# A nanobody against an HdeA/HdeB family protein

A single tryptophan, with its broad aromatic ring, stands out in the helical stretch of our target, an HdeA/HdeB family protein from Thalassovita. The binder is a nanobody (VHH) of 114 residues.

Target sequence: MIRALTRALTIAALVTAAPALAETAQERQQRCGIQTGIVQQAVTLRAGRKSQKGATRRILRSDAIAGTKYERNVDILVQWVYGLPQDQLTDDTVTTFEAACNDYKQ

Starting nanobody sequence: QVQLQESGGGLVQAGGSLRLSCAASGSIASFLSAGWYRQAPGKQREFVAISMSGMAFLAGSVKGRFTISRDNAKNTVYLQMNSLEPEDTAVYYCNVMPDGTSYWGQGTQVTVSA

Predicted starting complex, target first:
């Protein structure tokens, strides 16, 4: 009986770990600025006829991305940009991404 | 952690249709993006479709044939694939990006026979 009560209290304590602390508005703005920067660079590099692999490498080495947790975003965002139809390779695509990023509710 | 489960792949004749589903363990309404990528044998993974901010972006090779949609009540992202061609044969992966982390499904095989 005592061991079962101890296990139940342990489970209840794990439930209180709910604070994967909500991202503040300032933290979201900072994250979205960086992630939008990746999209903008990918758009620019593709417009300049750089290969997808070359663009990924250049963005990973940039001061804004190298050594940051955002390195994980680069491959997927570059793949997205490089897969777009030519007529969607525009500033509107970058603006749409930024708006979506800032408009996420937690 | 977000867990994803794809379904709906299979074998289909050219000209046929399939609907892929990706059920998420979290609320997709709050995700930055949800979408689909594919990888054919010997090729790099490539973008297929992505939904964000009420907008859909589709790769040029599938525009007009594929449609992406969400059902927020079911936390599910769909890829409707029409007019399938042998060149669409690939493993299709669901991808979601809630904030800055990318999560992948296990993949579902789509095979389009001539």
């Amino acid at each position: 009986m005592i061991r079962a009560l101890t296990r139940a209290l342990t489970i209840a304590a794990l439930v209180t770990a709910a604070p994967a602390l909500a991202e503040t508005a300032q933290e979201r703005q900072q994250r979205c600025g960086i992630q939008t920067g990746i999209v903008q660079q990918a758009v620019t590099l593709r417009a300049g006829r750089k290969s997808q692999k070359g663009a990924t490498r250049r963005i990973l080495r940039s001061d804004a991305i190298a050594g940051t947790k955002y390195e994980r975003n680069v491959d997927i965002l570059v793949q997205w940009v490089y897969g777009l139809p030519q007529d969607q390779l525009t500033d509107d695509t970058v603006t749409t991404f930024e708006a979506a990023c800032n408009d996420y509710k937690q | 952690q977000v867990q994803l489960q794809e379904s709906g792949g299979g074998l289909v004749q050219a000209g046929g249709s399939l609907r892929l589903s990706c059920a998420a363990s979290g609320s997709i309404a709050s995700f930055l993006s949800a979408g689909w990528y594919r990888q054919a044998p010997g090729k790099q993974r490539e973008f297929v479709a992505i939904s964000m901010s009420g907008m859909a972006f589709l790769a040029g090779s599938v525009k007009g044939r594929f449609t992406i949609s969400r059902d927020n009540a079911k936390n599910t992202v769909y890829l409707q694939m029409n007019s399938l061609e042998p060149e669409d044969t690939a493993v299709y992966y669901c991808n979601v990006m809630p904030d800055g982390t990318s999560y992948w499904g296990q993949g579902t095989q789509v095979t389009v026979s001539a």

Every structure here is a model of the two proteins together, and every outcome is a prediction drawn from such models, not a measurement. Residues are numbered sequentially along each chain, without an antibody numbering scheme. The tryptophan is the target's W80.

Each variant makes one swap in the nanobody and is compared with the reference, the best design so far. At first this is the starting nanobody, which the models cannot place reliably on the target.

## The CDR3 loop

The swap P98I ranks worse than the reference. It trades a rigid proline for a branched, nonpolar side chain. Neither version settles into a dependable pose, so contacts cannot explain the drop.

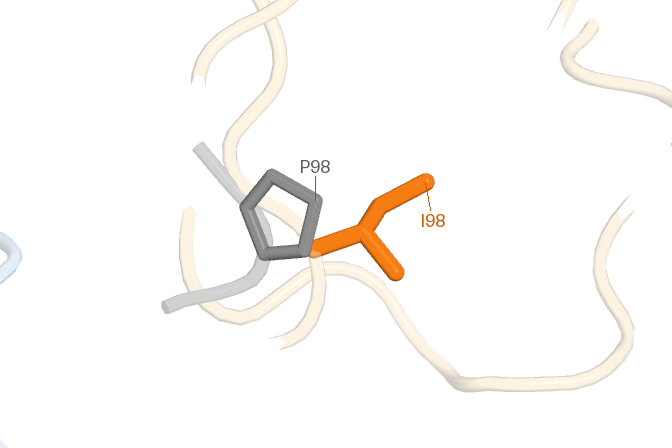
P98I, with the old binder laid onto the new pose and no target residue near enough to draw; close-ups show the old side chain in gray, the new one in orange and target residues in blue. Dashes in these pictures mark polar contacts in a single prediction; the text follows the consensus of the predictions, so the two can differ.

N95W gives a poorer predicted binder. A small polar amide at the base of CDR3 becomes a bulky aromatic ring, and the nanobody's placement remains uncertain. The swap is dropped.

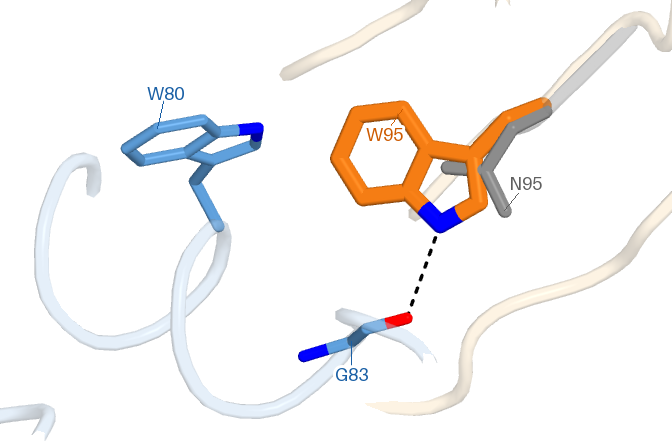
N95W near target W80 and G83, with the old binder laid onto the new pose.

G100D is expected to reduce affinity. Aspartate adds a negative charge and takes away some of glycine's backbone freedom. Without a trustworthy pose, we cannot tell whether either matters.

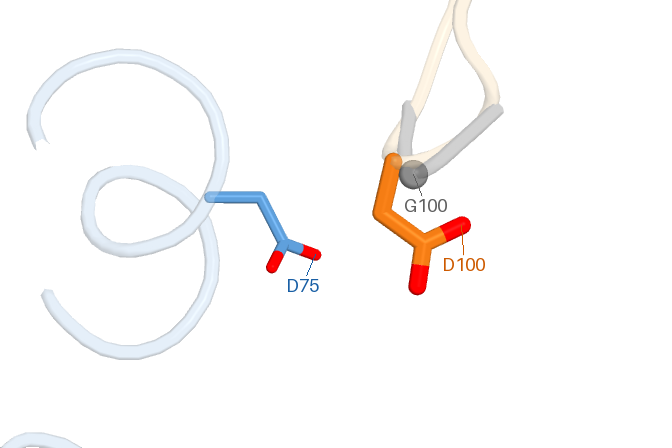
G100D near target D75, with the old binder laid onto the new pose.

With D99E, the ranking is about the same. The side chain keeps its charge and grows by one carbon, and the pose is still unresolved. The starting nanobody remains the reference.

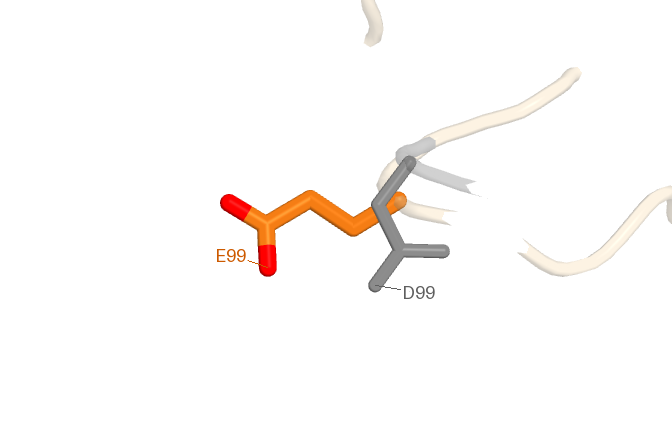
D99E, with the old binder laid onto the new pose and no target residue close enough to show.

## CDR2 and the helix bearing W80

L58Y, in CDR2, ranks better and becomes the reference. The models now give a pose we can read, yet the tyrosine makes no consistent contact with the target. Its effect may be indirect, perhaps through the shape of the loop, but the contacts do not say.

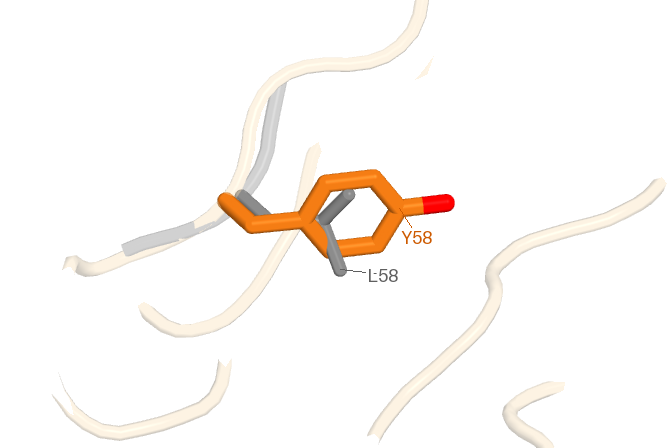
L58Y, with the old binder laid onto the new pose and no target residue within drawing range.

M97N, in CDR3, is expected to enhance affinity greatly. The methionine only grazes target I76, whereas the asparagine rests against I76 and forms a hydrogen bond with target D75. A short amide plausibly suits this spot, where polar and nonpolar groups lie side by side.

The pose also shifts. Binder L32 now meets target R72, binder S33 meets target I76, and binder M55 meets target A100, while binder I50 loses touch with W80. The gain may therefore reflect the whole rearrangement as well as the hydrogen bond. N97 is carried forward.

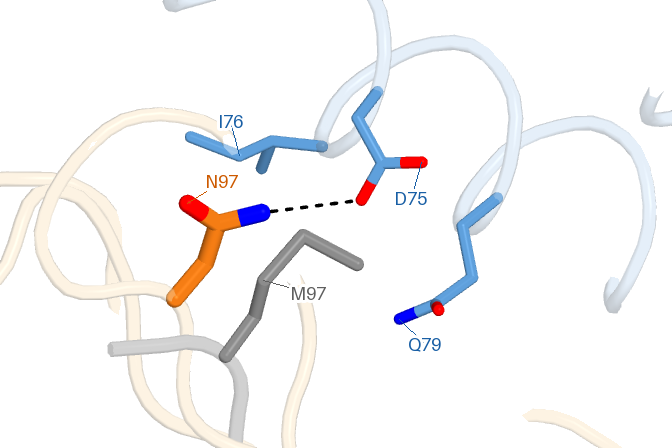
M97N with target D75, I76 and Q79.

F57Y, in CDR2, ranks far worse. In the reference, the phenylalanine lies against target W80, F97 and A100, a largely nonpolar patch. Tyrosine adds only a hydroxyl, yet the models no longer place the nanobody reliably. The patch may have little room for a longer ring with a polar tip, and F57 stays.

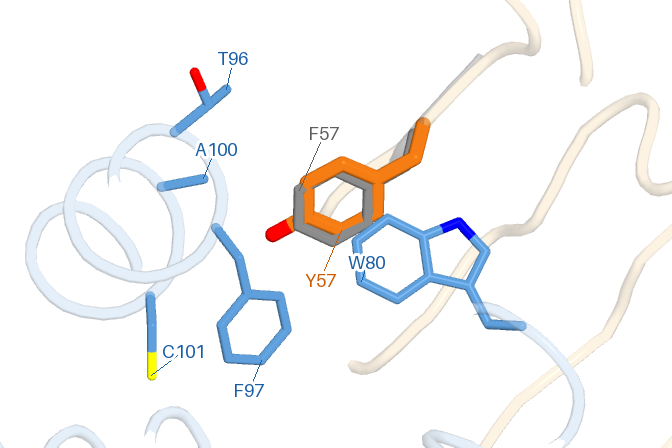
F57Y with target W80, T96, F97, A100 and C101.

S33I, in CDR1, makes a much poorer predicted binder. The serine sits against target I76, and with isoleucine the pose becomes uncertain. Pairing two nonpolar side chains sounds attractive, but this gap is probably too narrow for the added bulk. The serine is kept.

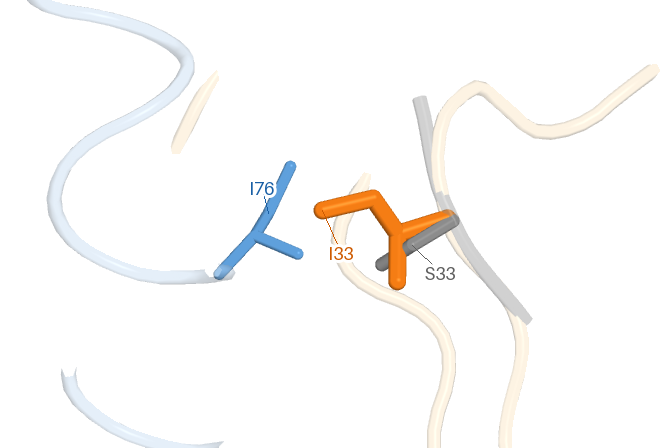
S33I beside target I76, with the variant laid onto the earlier design's pose.

## The surface around I76, L77 and W80

S53L, in CDR2, is a better predicted binder and takes over as the reference. The serine lies against target Y104, while the leucine reaches target N73, I76 and L77. Covering the nonpolar side chains of I76 and L77 is a likely source of the gain.

The nanobody moves as well. Its I50 returns to W80, and its N97 gains a hydrogen bond to target Q79. Framework residue F47 gives up its side-chain contact and backbone hydrogen bond with target G83, and its backbone bonds to target Q88 instead. Binder L32 leaves target R72.

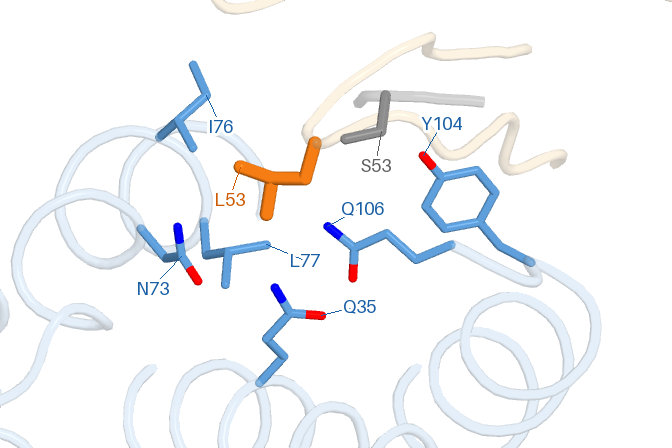
S53L with target Q35, N73, I76, L77 and Y104.

T101A, in CDR3, leaves predicted affinity essentially unchanged. Neither threonine nor alanine keeps up a contact with the target, so there is little at the interface to gain or lose. The reference keeps T101.

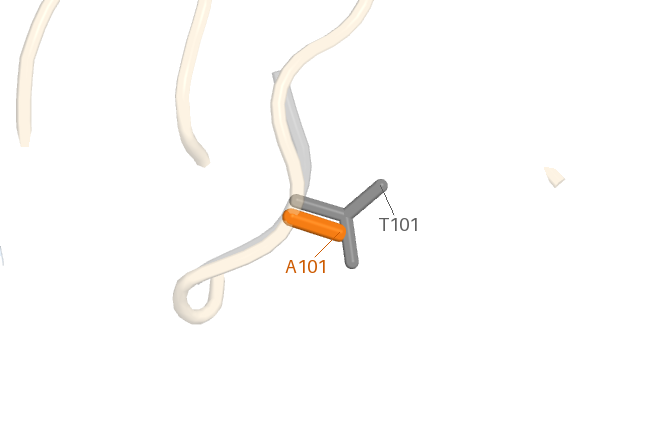
T101A, with no target residue near enough to appear.

L53R is expected to reduce affinity. The arginine gives up the leucine's contacts with target N73, I76 and L77 and lies against target Y104, as the serine did. The pose shifts and several earlier changes reverse. Binder I50 leaves W80, the hydrogen bonds to target Q79 and Q88 disappear, binder L32 returns to target R72, and the backbone of binder F47 pairs with target G83 again. Binder Y37 also picks up a contact with target Q79.

Together, serine, leucine and arginine suggest that position 53 needs nonpolar bulk, since length alone does not help. L53 stays.

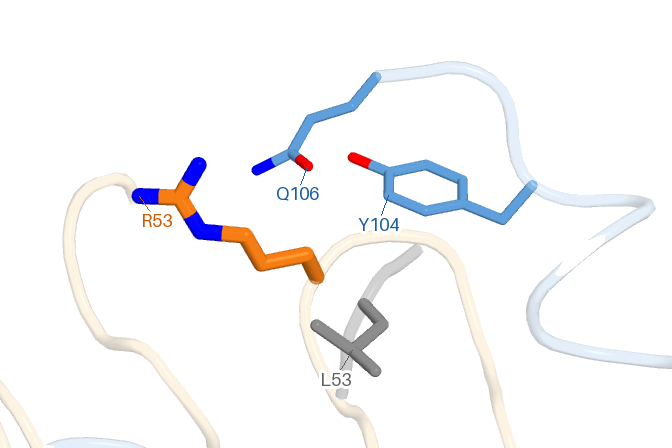
L53R near target Y104 and Q106, with the old binder laid onto the new pose.

I50N, in CDR2, ranks worse. Both side chains contact W80, and binder M55 even gains a contact with target A100. The likely difference is chemical: isoleucine offers the tryptophan a hydrocarbon surface, while an amide pays a price for leaving water. The reference keeps I50.

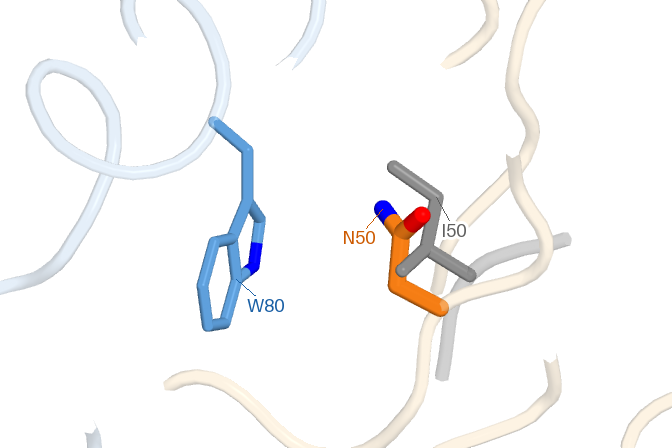
I50N beside target W80.

## The patch between W80 and target F97

F57Y, now made in the reference that carries L53, gives a poorer predicted binder. The phenylalanine here contacts target F97 and A100, and the tyrosine contacts target W80, T96 and F97. The pose remains readable this time, but the hydroxyl finds no hydrogen-bond partner on the target to offset its size and polarity. The swap is again dropped.

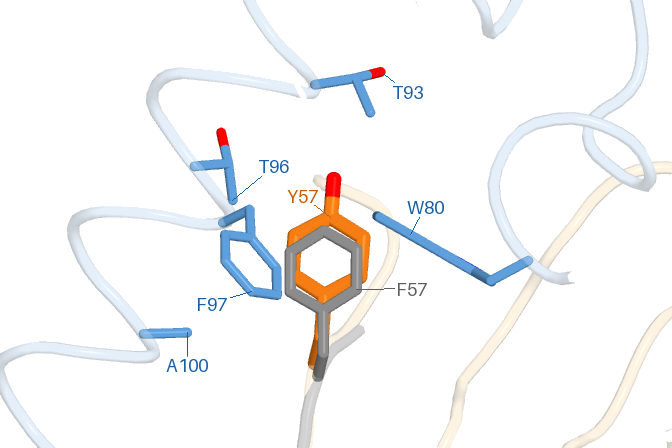
F57Y among target W80, T93, T96, F97 and A100.

F57V is expected to enhance affinity. The valine keeps the contact with target F97, gives up target A100 and gains W80, while binder M55 takes up the contact with A100. Tyrosine also reaches W80, so that contact alone cannot be the explanation. The three side chains together suggest a snug site that prefers something compact and nonpolar. This variant becomes the reference.

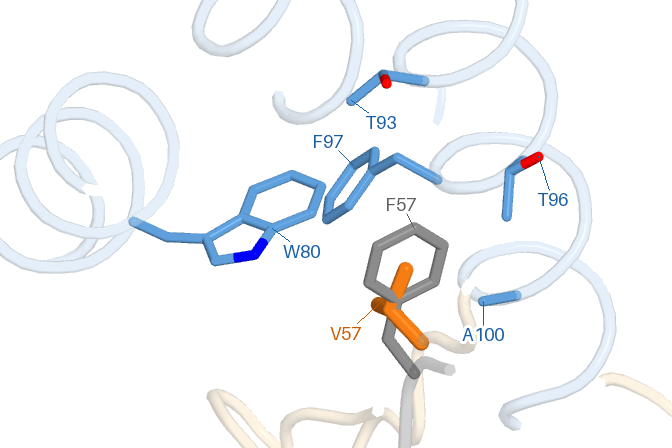
F57V among target W80, T93, T96, F97 and A100.

## CDR1 and CDR3 along the helix

S33T ranks about level with the reference. The threonine only brushes target I76, where the serine sits firmly, and binder L32 loses its own contact with I76. Meanwhile, binder R45 gains a hydrogen bond to the backbone of target G83, and these changes may offset one another. Position 33 seems to tolerate an extra methyl group, though not the bulk of isoleucine. S33 stays.

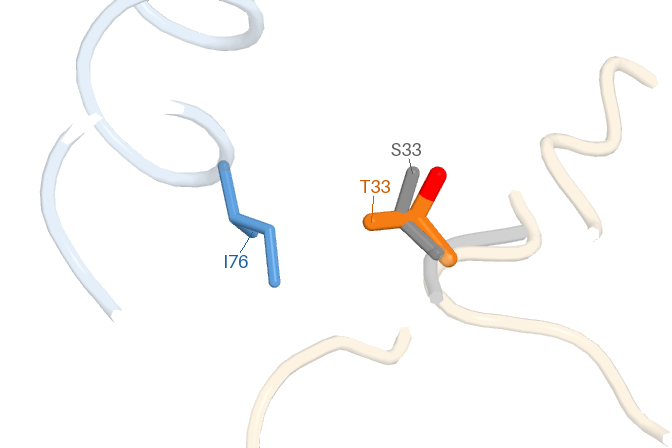
S33T beside target I76.

T101A, made in the reference that carries V57, is neither a better nor a poorer predicted binder. The threonine has no lasting contact, and the alanine comes only marginally within reach of target Q79. The swap is not adopted.

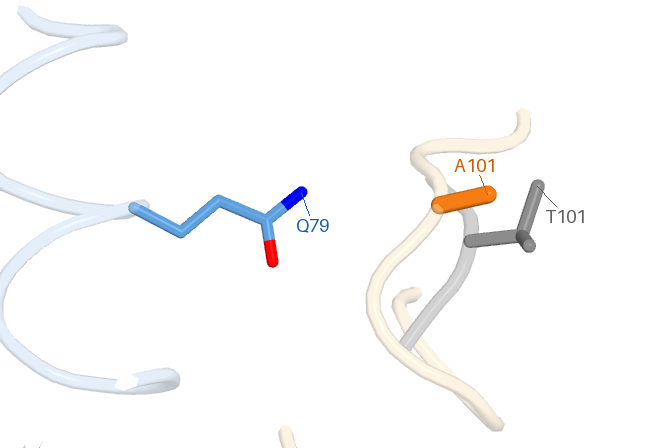
T101A near target Q79.

S30D, in CDR1, is expected to leave affinity about where it is. Neither side chain engages the target consistently, so the new charge probably just faces water. The reference is unchanged.

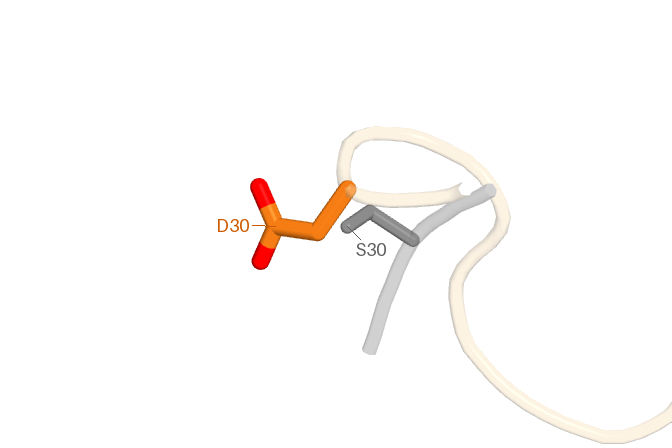
S30D, with no target residue close enough to be shown.

## CDR2 beside target A100 and Y104

A56S makes no real difference to the ranking. Alanine and serine both skim target A100, and the added hydroxyl forms no hydrogen bond with the target. The reference keeps A56.

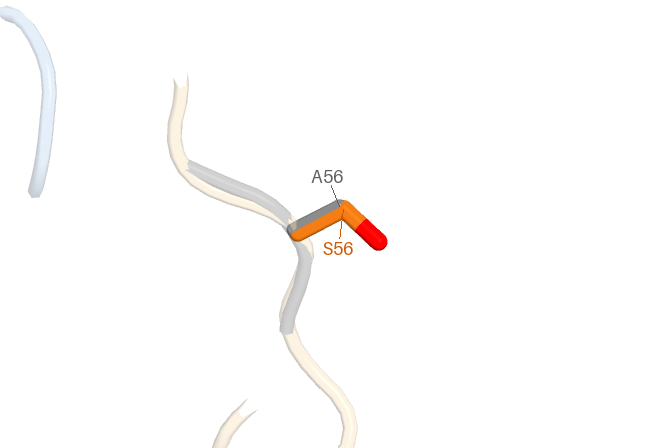
A56S, with no target residue within drawing range.

G54V is expected to reduce affinity sharply. The glycine makes only light contact with target Y104. The valine presses against that ring, and binder M55 loses target A100. A branched side chain may crowd the loop, or disfavor a backbone turn that glycine adopts easily. In either case, a closer contact need not mean a better design, and G54 stays.

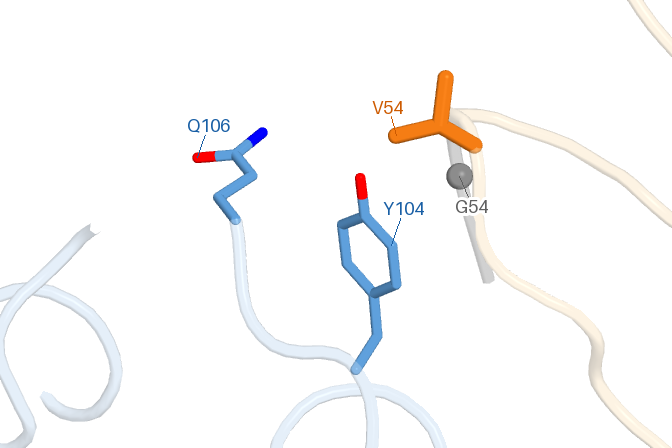
G54V with target Y104 and Q106.

## What this target wants from a binder

The best design carries L58Y, M97N, S53L and F57V. It ranks far better than the starting nanobody, and its interface is predicted with confidence.

Final nanobody sequence: QVQLQESGGGLVQAGGSLRLSCAASGSIASFLSAGWYRQAPGKQREFVAISMLGMAVYAGSVKGRFTISRDNAKNTVYLQMNSLEPEDTAVYYCNVNPDGTSYWGQGTQVTVSA

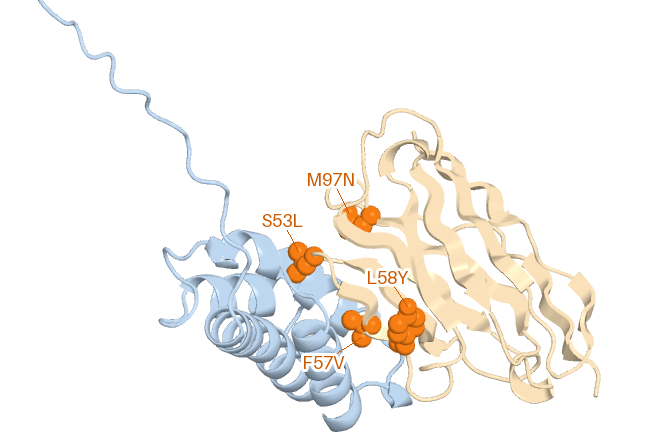
The whole final complex, with the target in pale blue, the binder in pale orange and the side chains that differ from the start as orange spheres.

The predictions favor nonpolar cover for target W80 and its neighbors, supplied mostly by CDR2. Binder I50, M52 and V57 gather around W80, with M52 also reaching target L77 and F97, and V57 reaching F97. Binder L53 lies against target N73 and L77, and binder M55 spans target F97, A100, C101 and Y104. From the framework, F47 contacts target W80 and L84 and makes a backbone hydrogen bond to target Q88. The roles of F47, M52 and M55 rest on modeled contacts alone, since none is swapped.

Around target I76, the predictions favor small polar side chains alongside binder L32. Serine or threonine suits binder position 33, and asparagine at binder position 97 both touches I76 and hydrogen-bonds to target Q79. Tyrosine is preferred to leucine at binder position 58, for reasons the contacts leave open.

For the core, the models prefer aliphatic side chains of the right size: isoleucine at binder position 50, leucine at 53 and valine at 57. They disfavor polar or charged replacements at 50 and 53, tyrosine at 57, isoleucine at 33, and valine in place of the glycine at 54. The swaps tried at binder positions 30, 56 and 101, on or beyond the rim of the interface, make little predicted difference.